User: The target is a transcriptional repressor from Phycisphaerales, possibly just one domain of it: MRIDYHNHMAQRSRYTDEILRVVSDAGRPVSVDEIRDALRESGVGTATVYRVVNNCVEGGKLKKVELPNAAARFEPADLPHHHHFECDSCRKVYDVPGCAQGVADLAPEGFEVSQHEILLKGTCPECQEASV
The starting nanobody, numbered sequentially along its chain, is: EVQLVESGGGLVQPGGSLRLSCTASGMIYGYYTTGWYRQAPGNQRELAATISSAGLTKYADSVKGRFTISRDKNTVYLQMNSLKPEDTAVYYCHLSLKYYGGKEEDYWGQGTQVTVSS

A model of the two together, with the target as the first chain:
Amino acid sequence: MRIDYHNHMAQRSRYTDEILRVVSDAGRPVSVDEIRDALRESGVGTATVYRVVNNCVEGGKLKKVELPNAAARFEPADLPHHHHFECDSCRKVYDVPGCAQGVADLAPEGFEVSQHEILLKGTCPECQEASV
Amino acid sequence: EVQLVESGGGLVQPGGSLRLSCTASGMIYGYYTTGWYRQAPGNQRELAATISSAGLTKYADSVKGRFTISRDKNTVYLQMNSLKPEDTAVYYCHLSLKYYGGKEEDYWGQGTQVTVSS
Repeated sequence: MRIDYHNHMAQRSRYTDEILRVVSDAGRPVSVDEIRDALRESGVGTATVYRVVNNCVEGGKLKKVELPNAAARFEPADLPHHHHFECDSCRKVYDVPGCAQGVADLAPEGFEVSQHEILLKGTCPECQEASV
Repeated sequence: EVQLVESGGGLVQPGGSLRLSCTASGMIYGYYTTGWYRQAPGNQRELAATISSAGLTKYADSVKGRFTISRDKNTVYLQMNSLKPEDTAVYYCHLSLKYYGGKEEDYWGQGTQVTVSS
């Protein structure tokens, strides 16, 4: 009789709510390392956080934010349409609300746009103040 | 500015059911938690049920198994089954928005009366 899958499912359920709480409270997309650091007293490991967040993405609770040449970030799935800003100094990622007017109109005539993603890069206010 | 419009309150007999709804207009982007708090006469306002943008639900112990919170787009619903006289209260829709840097905004509905009486 195979009973180890019940223990495995219970273990993932135990960490899932804690990880979802960290992501829900962050106010911005967060990395696996940031989630683990927020939960360091629980003893959860990086590999477990990685598996749980990916399961939550597959289950539609989280959205994965892919970045060029950087670790992915994770945010709640049920957010209005938005884009992202990455700080070049601290590497934190922030949500950019709204949509730029006319983005779909950048496509050549006759092309139908099905999706777009905007990533802004620069220096966040906190890092600007630190460089004074 | 976000405005919250509640509906679904009323008078019901013990054991009955009601469904509350709350629609947010002009929602401003943010990590959110939304749901209902309730206040009976002479008591402090208390959490009844909430749901976050990541689907995390929280219920008061007194309503677990009887109330179900759900969300569809900009509307949050509270299905209240097996109602008891102690569920009599004004139910307030609540929306909490969290931003980078710990800034929070809270919005409240006007409240809808739920009365459970034989």

Model: Every structure and outcome discussed here is a computed prediction, not an experimental measurement.

User: Does the nanobody's Y31→W variant hold on to the target more tightly?

Model: Seemingly not; its predicted grip loosens. In CDR1, Y31 lies against target S24, G27, R28, P76 and L79 and hydrogen-bonds to the R28 backbone. With tryptophan, no reliable pose emerges. The larger ring, lacking a hydroxyl, may fit this site poorly. The starting design remains the current lead.

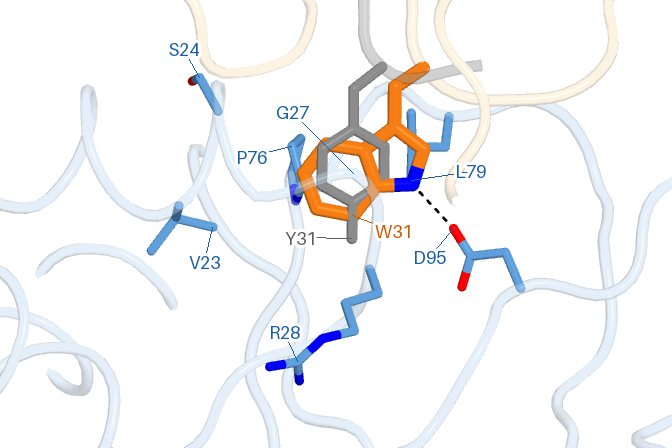
Y31→W near target S24, G27, R28 and P76, with the old side chain gray, the new one orange and target residues blue. In every panel, a dashed line is a polar contact in that particular model; a bond that most other predictions lack is treated as absent in the text.

User: True or false: Y29→F + Y31→Q would outperform the current lead.

Model: False, it is predicted to underperform badly. The binder's Y29, also in CDR1, rests on target D95 and P97. This pair removes its hydroxyl along with the ring of Y31, and the model cannot place the variant with confidence. Either substitution could be responsible.

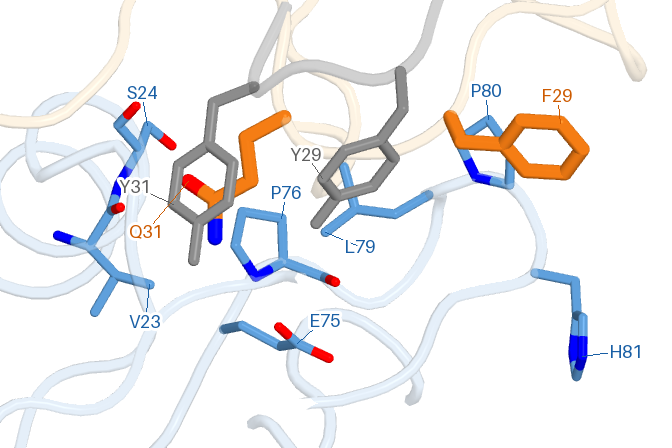
Y29→F + Y31→Q laid onto the earlier pose, near target S24, P76, L79 and P80.

User: Sort Y31→F + L56→K into one of three bins: stronger binder, weaker binder, or no change.

Model: Weaker binder, by prediction. Phenylalanine keeps the binder's ring at 31 but drops the hydroxyl. In CDR2, L56 leans on target D17 and R21, where lysine would bring a positive charge near both an acid and a base. The pose is uncertain, and the two effects cannot be separated.

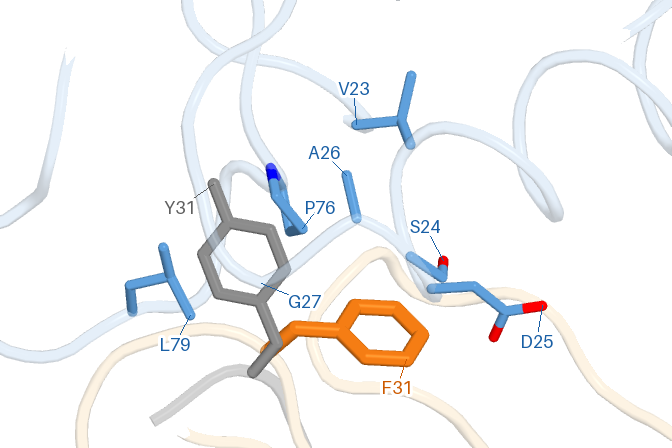
Y31→F laid onto the earlier pose, near target S24, G27, P76 and L79.

User: If we make K58→D + Y100→N, do we lose affinity?

Model: No, the prediction is that we gain it. The binder's K58 in CDR2 has no lasting contact, whereas D58 forms a salt bridge with target R21. In CDR3, N100 keeps the tyrosine's contact with target Y94, adds a backbone-to-backbone hydrogen bond with G27 and bonds to the D95 backbone. The binder's Y99 also settles against target D95 and P97, bonding to the D95 backbone too. Better charge pairing and a better seated loop may both contribute. This pair becomes the current lead.

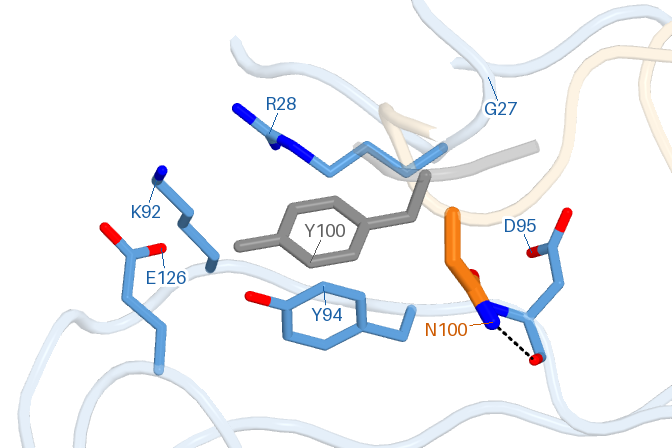
Y100→N near target G27, Y94 and D95.

User: Does S52→T cost us anything in binding to the target?

Model: No, it gains predicted binding. The binder's S52 in CDR2 hydrogen-bonds to S24 on a target helix. Threonine preserves that bond and also presses against S24, so its extra methyl probably fills a little space. T52 joins the current lead.

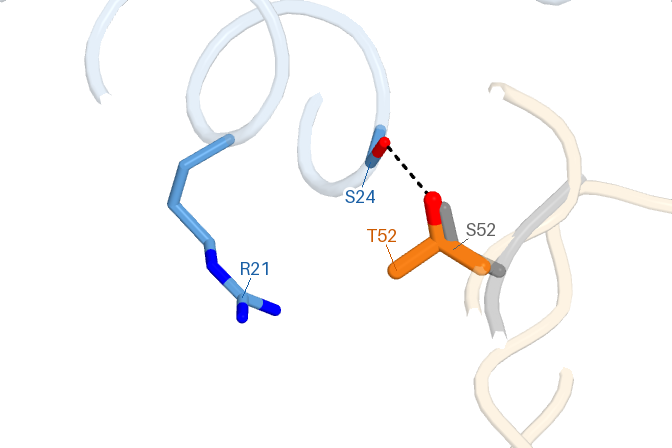
S52→T beside target R21 and S24.

User: Does G30→F confer improved recognition of the target?

Model: No, predicted recognition worsens sharply. The binder's G30 in CDR1 only grazes target L79, while phenylalanine reaches L79, P80, H82, D95 and P97. Despite some new contacts nearby, binder Y31 loses touch with target A26, and binder Y32 and S53 lose contacts with D78. The ring may intrude on the patch that binder Y29 uses, or the loop may need glycine's flexibility.

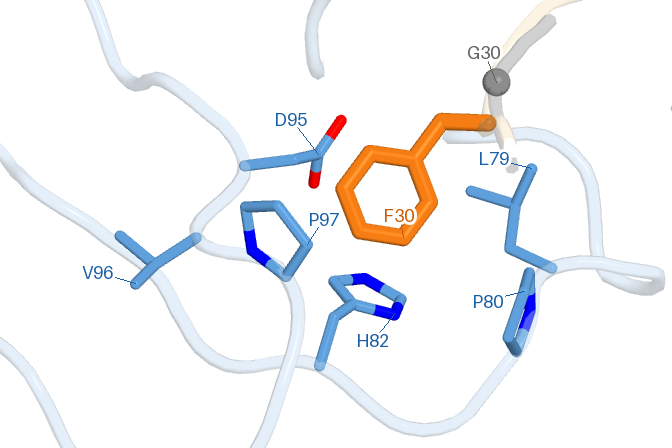
G30→F near target L79, P80, H82, D95 and P97.

User: Does the A54→F + L56→E variant grip the target more tightly?

Model: Seemingly not; its modelled grip loosens greatly. In CDR2, the small A54 sits against target P76, and L56 now covers target D17, L20 and R21. No dependable pose is found for the variant. Phenylalanine could crowd P76, and glutamate puts a negative charge near D17 in place of a hydrophobic contact, but neither is tested alone.

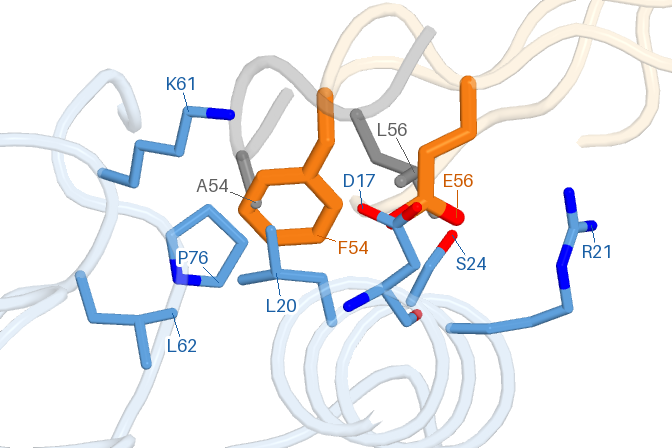
A54→F + L56→E near target D17, L20, R21 and P76.

User: True or false: Y29→L would outperform the current lead.

Model: False, it is expected to fall far behind. The binder's Y29 now lies against target P80, H82 and P97, and leucine leaves the pose unresolved. Prolines and histidine are good partners for a flat aromatic ring, which a shorter, branched side chain probably cannot replace.

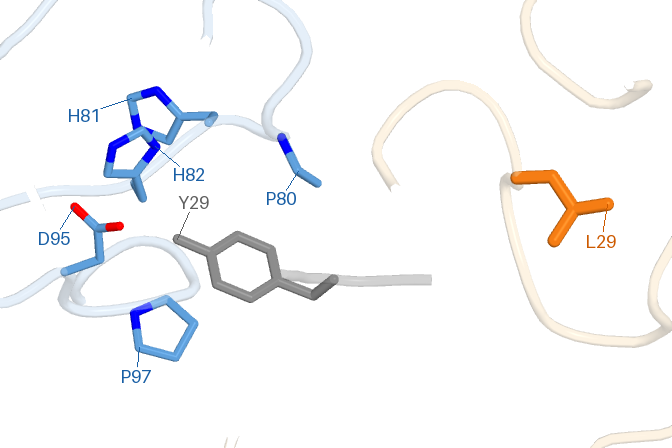
Y29→L laid onto the earlier pose, near target P80, H82 and P97.

User: Where does Y31→R belong: stronger binder, weaker binder, or no change?

Model: Much weaker binder, the prediction says. Arginine keeps the hydrogen bond to the target's R28 backbone and adds salt bridges with E75 and D95, but gives up the tyrosine's contacts with S24 and A26. Binder Y29 also leaves target P80, and the contacts around D78 rearrange. The new charge pairs apparently cannot make up for tyrosine's fit.

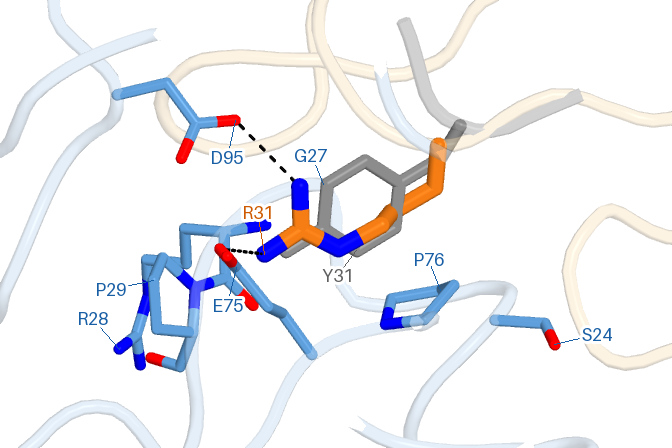
Y31→R near target G27, R28, E75, P76 and D95.

User: If we make Y99→R + N100→G, do we lose affinity?

Model: Yes, predicted affinity falls. Both CDR3 residues lose their hydrogen bonds to the target backbone. R99 abandons target D95 and P97 and merely brushes G27, while G100 only skims G27 and Y94. Binder Y29 also slips off target P80. The loop seems to lose its anchoring, though each substitution's share is unknown.

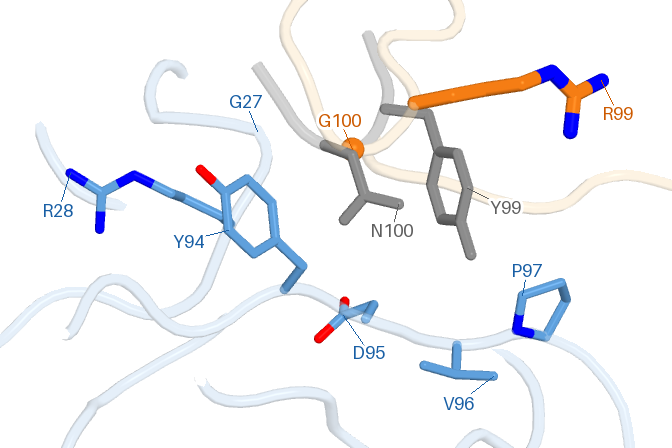
Y99→R + N100→G near target G27, Y94, D95 and P97.

User: Does S53→D cost us anything in binding?

Model: Yes, a great deal of predicted binding is lost. The binder's S53 in CDR2 touches target P76 and shares a backbone hydrogen bond with D78. Aspartate keeps the P76 contact but trades the D78 bond for one to S24, while binder T52 loses its own bond to S24. A negative charge beside P76 and the acidic D78 is plausibly unwelcome.

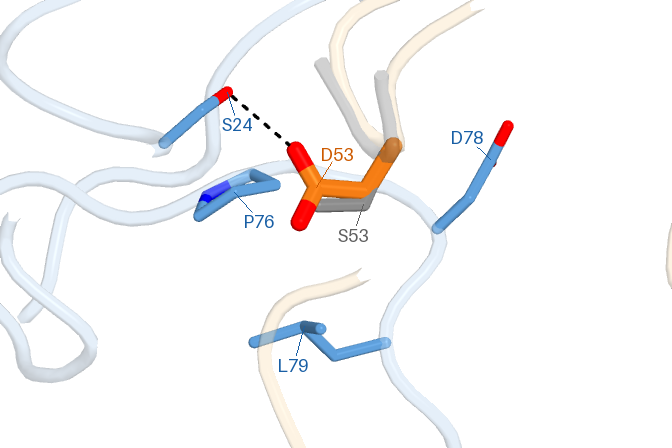
S53→D near target S24, P76 and D78.

User: Does A54→R improve recognition of the target?

Model: No, modelled recognition is far worse. The nanobody adopts a different pose, in which R54 leaves target P76, lies against G27, R28 and L79, and forms salt bridges with E75 and D95. That is largely the site binder Y31 occupies in the current lead, which suggests that a long side chain at 54 does not fit the original arrangement.

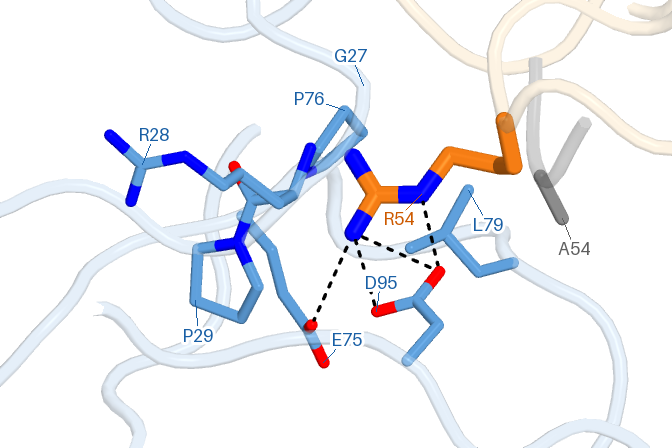
A54→R with the old binder laid onto the new pose, near target G27, R28, E75 and D95.

User: Does Y31→L + L56→S hold on to the target more tightly?

Model: Seemingly not; the predicted hold is much looser. Leucine removes the binder's ring and hydroxyl at 31, and serine at 56 offers little to cover target D17, L20 and R21. With no trustworthy pose, lost packing at either position is only a likely explanation.

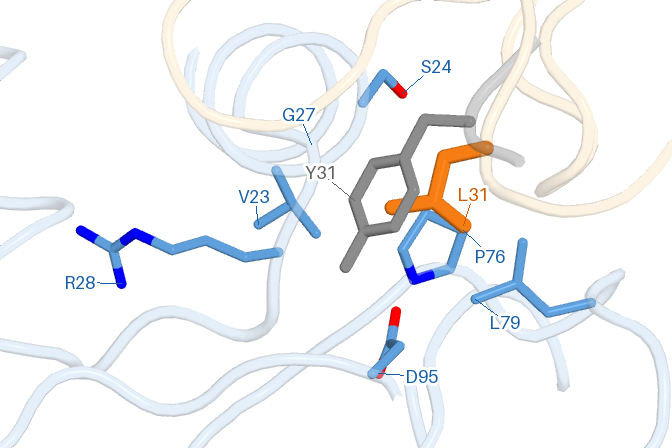
Y31→L laid onto the earlier pose, near target S24, G27, R28 and P76.

User: True or false: Y31→S + S53→T would outperform the current lead.

Model: False, it is computed to do far worse. Serine keeps a hydroxyl at binder position 31 but is probably too short to span target S24 to L79, and threonine adds a branch beside target P76. The placement is uncertain, and this pair says little about T53 by itself.

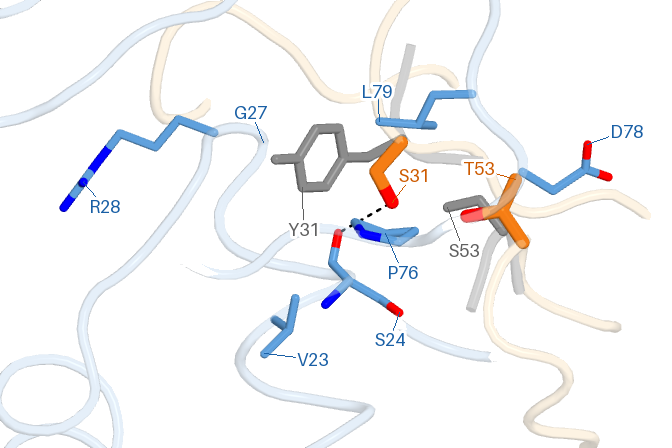
Y31→S + S53→T near target S24, R28, P76 and D78.

User: Which bin takes S53→A: stronger binder, weaker binder, or no change?

Model: Stronger binder, by a large predicted margin. Alanine nestles against target S24 and P76. The backbone of binder A54 gains a hydrogen bond to S24, and binder Y29 gains bonds to target H82 and D95. Meanwhile, binder residues 32 and 53 let go of target D78, and binder K98 loses a bond to the D25 backbone.

Aspartate at 53 also gives up the D78 bond, so that loss alone cannot explain either outcome. A small nonpolar side chain probably lets the loops seat better. A53 is carried into the current lead.

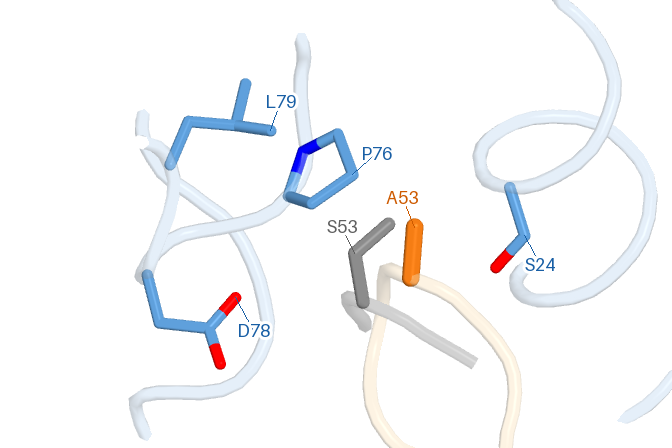
S53→A near target S24, P76 and D78.

User: If we make Y29→L on this new lead, do we lose affinity?

Model: Yes, predicted affinity falls steeply again. The binder's Y29 now rests on target P80, H82, D95 and P97 and hydrogen-bonds to H82 and D95. Leucine has neither the ring nor the hydroxyl for that role, and the model finds no convincing pose.

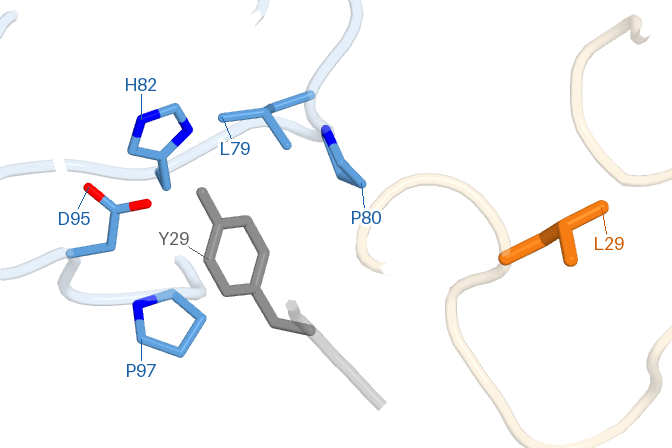
Y29→L laid onto the earlier pose, near target P80, H82, D95 and P97.

User: Which design comes out best overall, and what does this target want from a binder?

Model: The best carries S52→T + S53→A + K58→D + Y100→N. It is predicted to bind far better than the start, with a confidently modelled interface: EVQLVESGGGLVQPGGSLRLSCTASGMIYGYYTTGWYRQAPGNQRELAATITAAGLTDYADSVKGRFTISRDKNTVYLQMNSLKPEDTAVYYCHLSLKYNGGKEEDYWGQGTQVTVSS

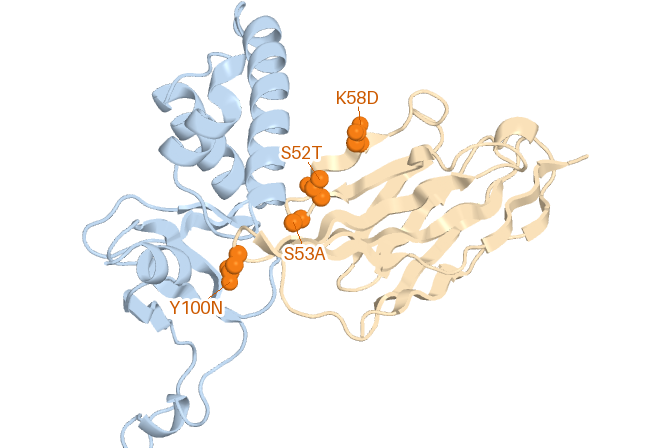
The whole final complex, with the target pale blue, the binder pale orange and side chains that differ from the start as orange spheres.

In CDR1, the predictions favor tyrosine at binder position 29, against target P80, H82, D95 and P97, and tyrosine at 31, between target S24, the G27 loop, P76 and L79. Glycine between them fares much better than phenylalanine.

In CDR2, they favor small residues facing target S24 and P76: threonine at 52 to hydrogen-bond and pack, and alanines at 53 and 54. Leucine at 56 covers target D17 and R21, although its replacements are only tested in pairs. D58 arrives together with N100, and its salt bridge to target R21 is not evident in the final model, so its own value is uncertain.

In CDR3, the favored design pairs K98 with target D25 and uses Y99 and N100 to hydrogen-bond to the target backbone at D95, with N100 also bonding to G27.

The predictions argue against replacing the tyrosines at 29 and 31, adding bulk at 30 or 54, and placing an acid at 53. They also disfavor reaching for target E75 and D95 with arginine at 31 or 54, where the salt bridges form but predicted binding drops sharply.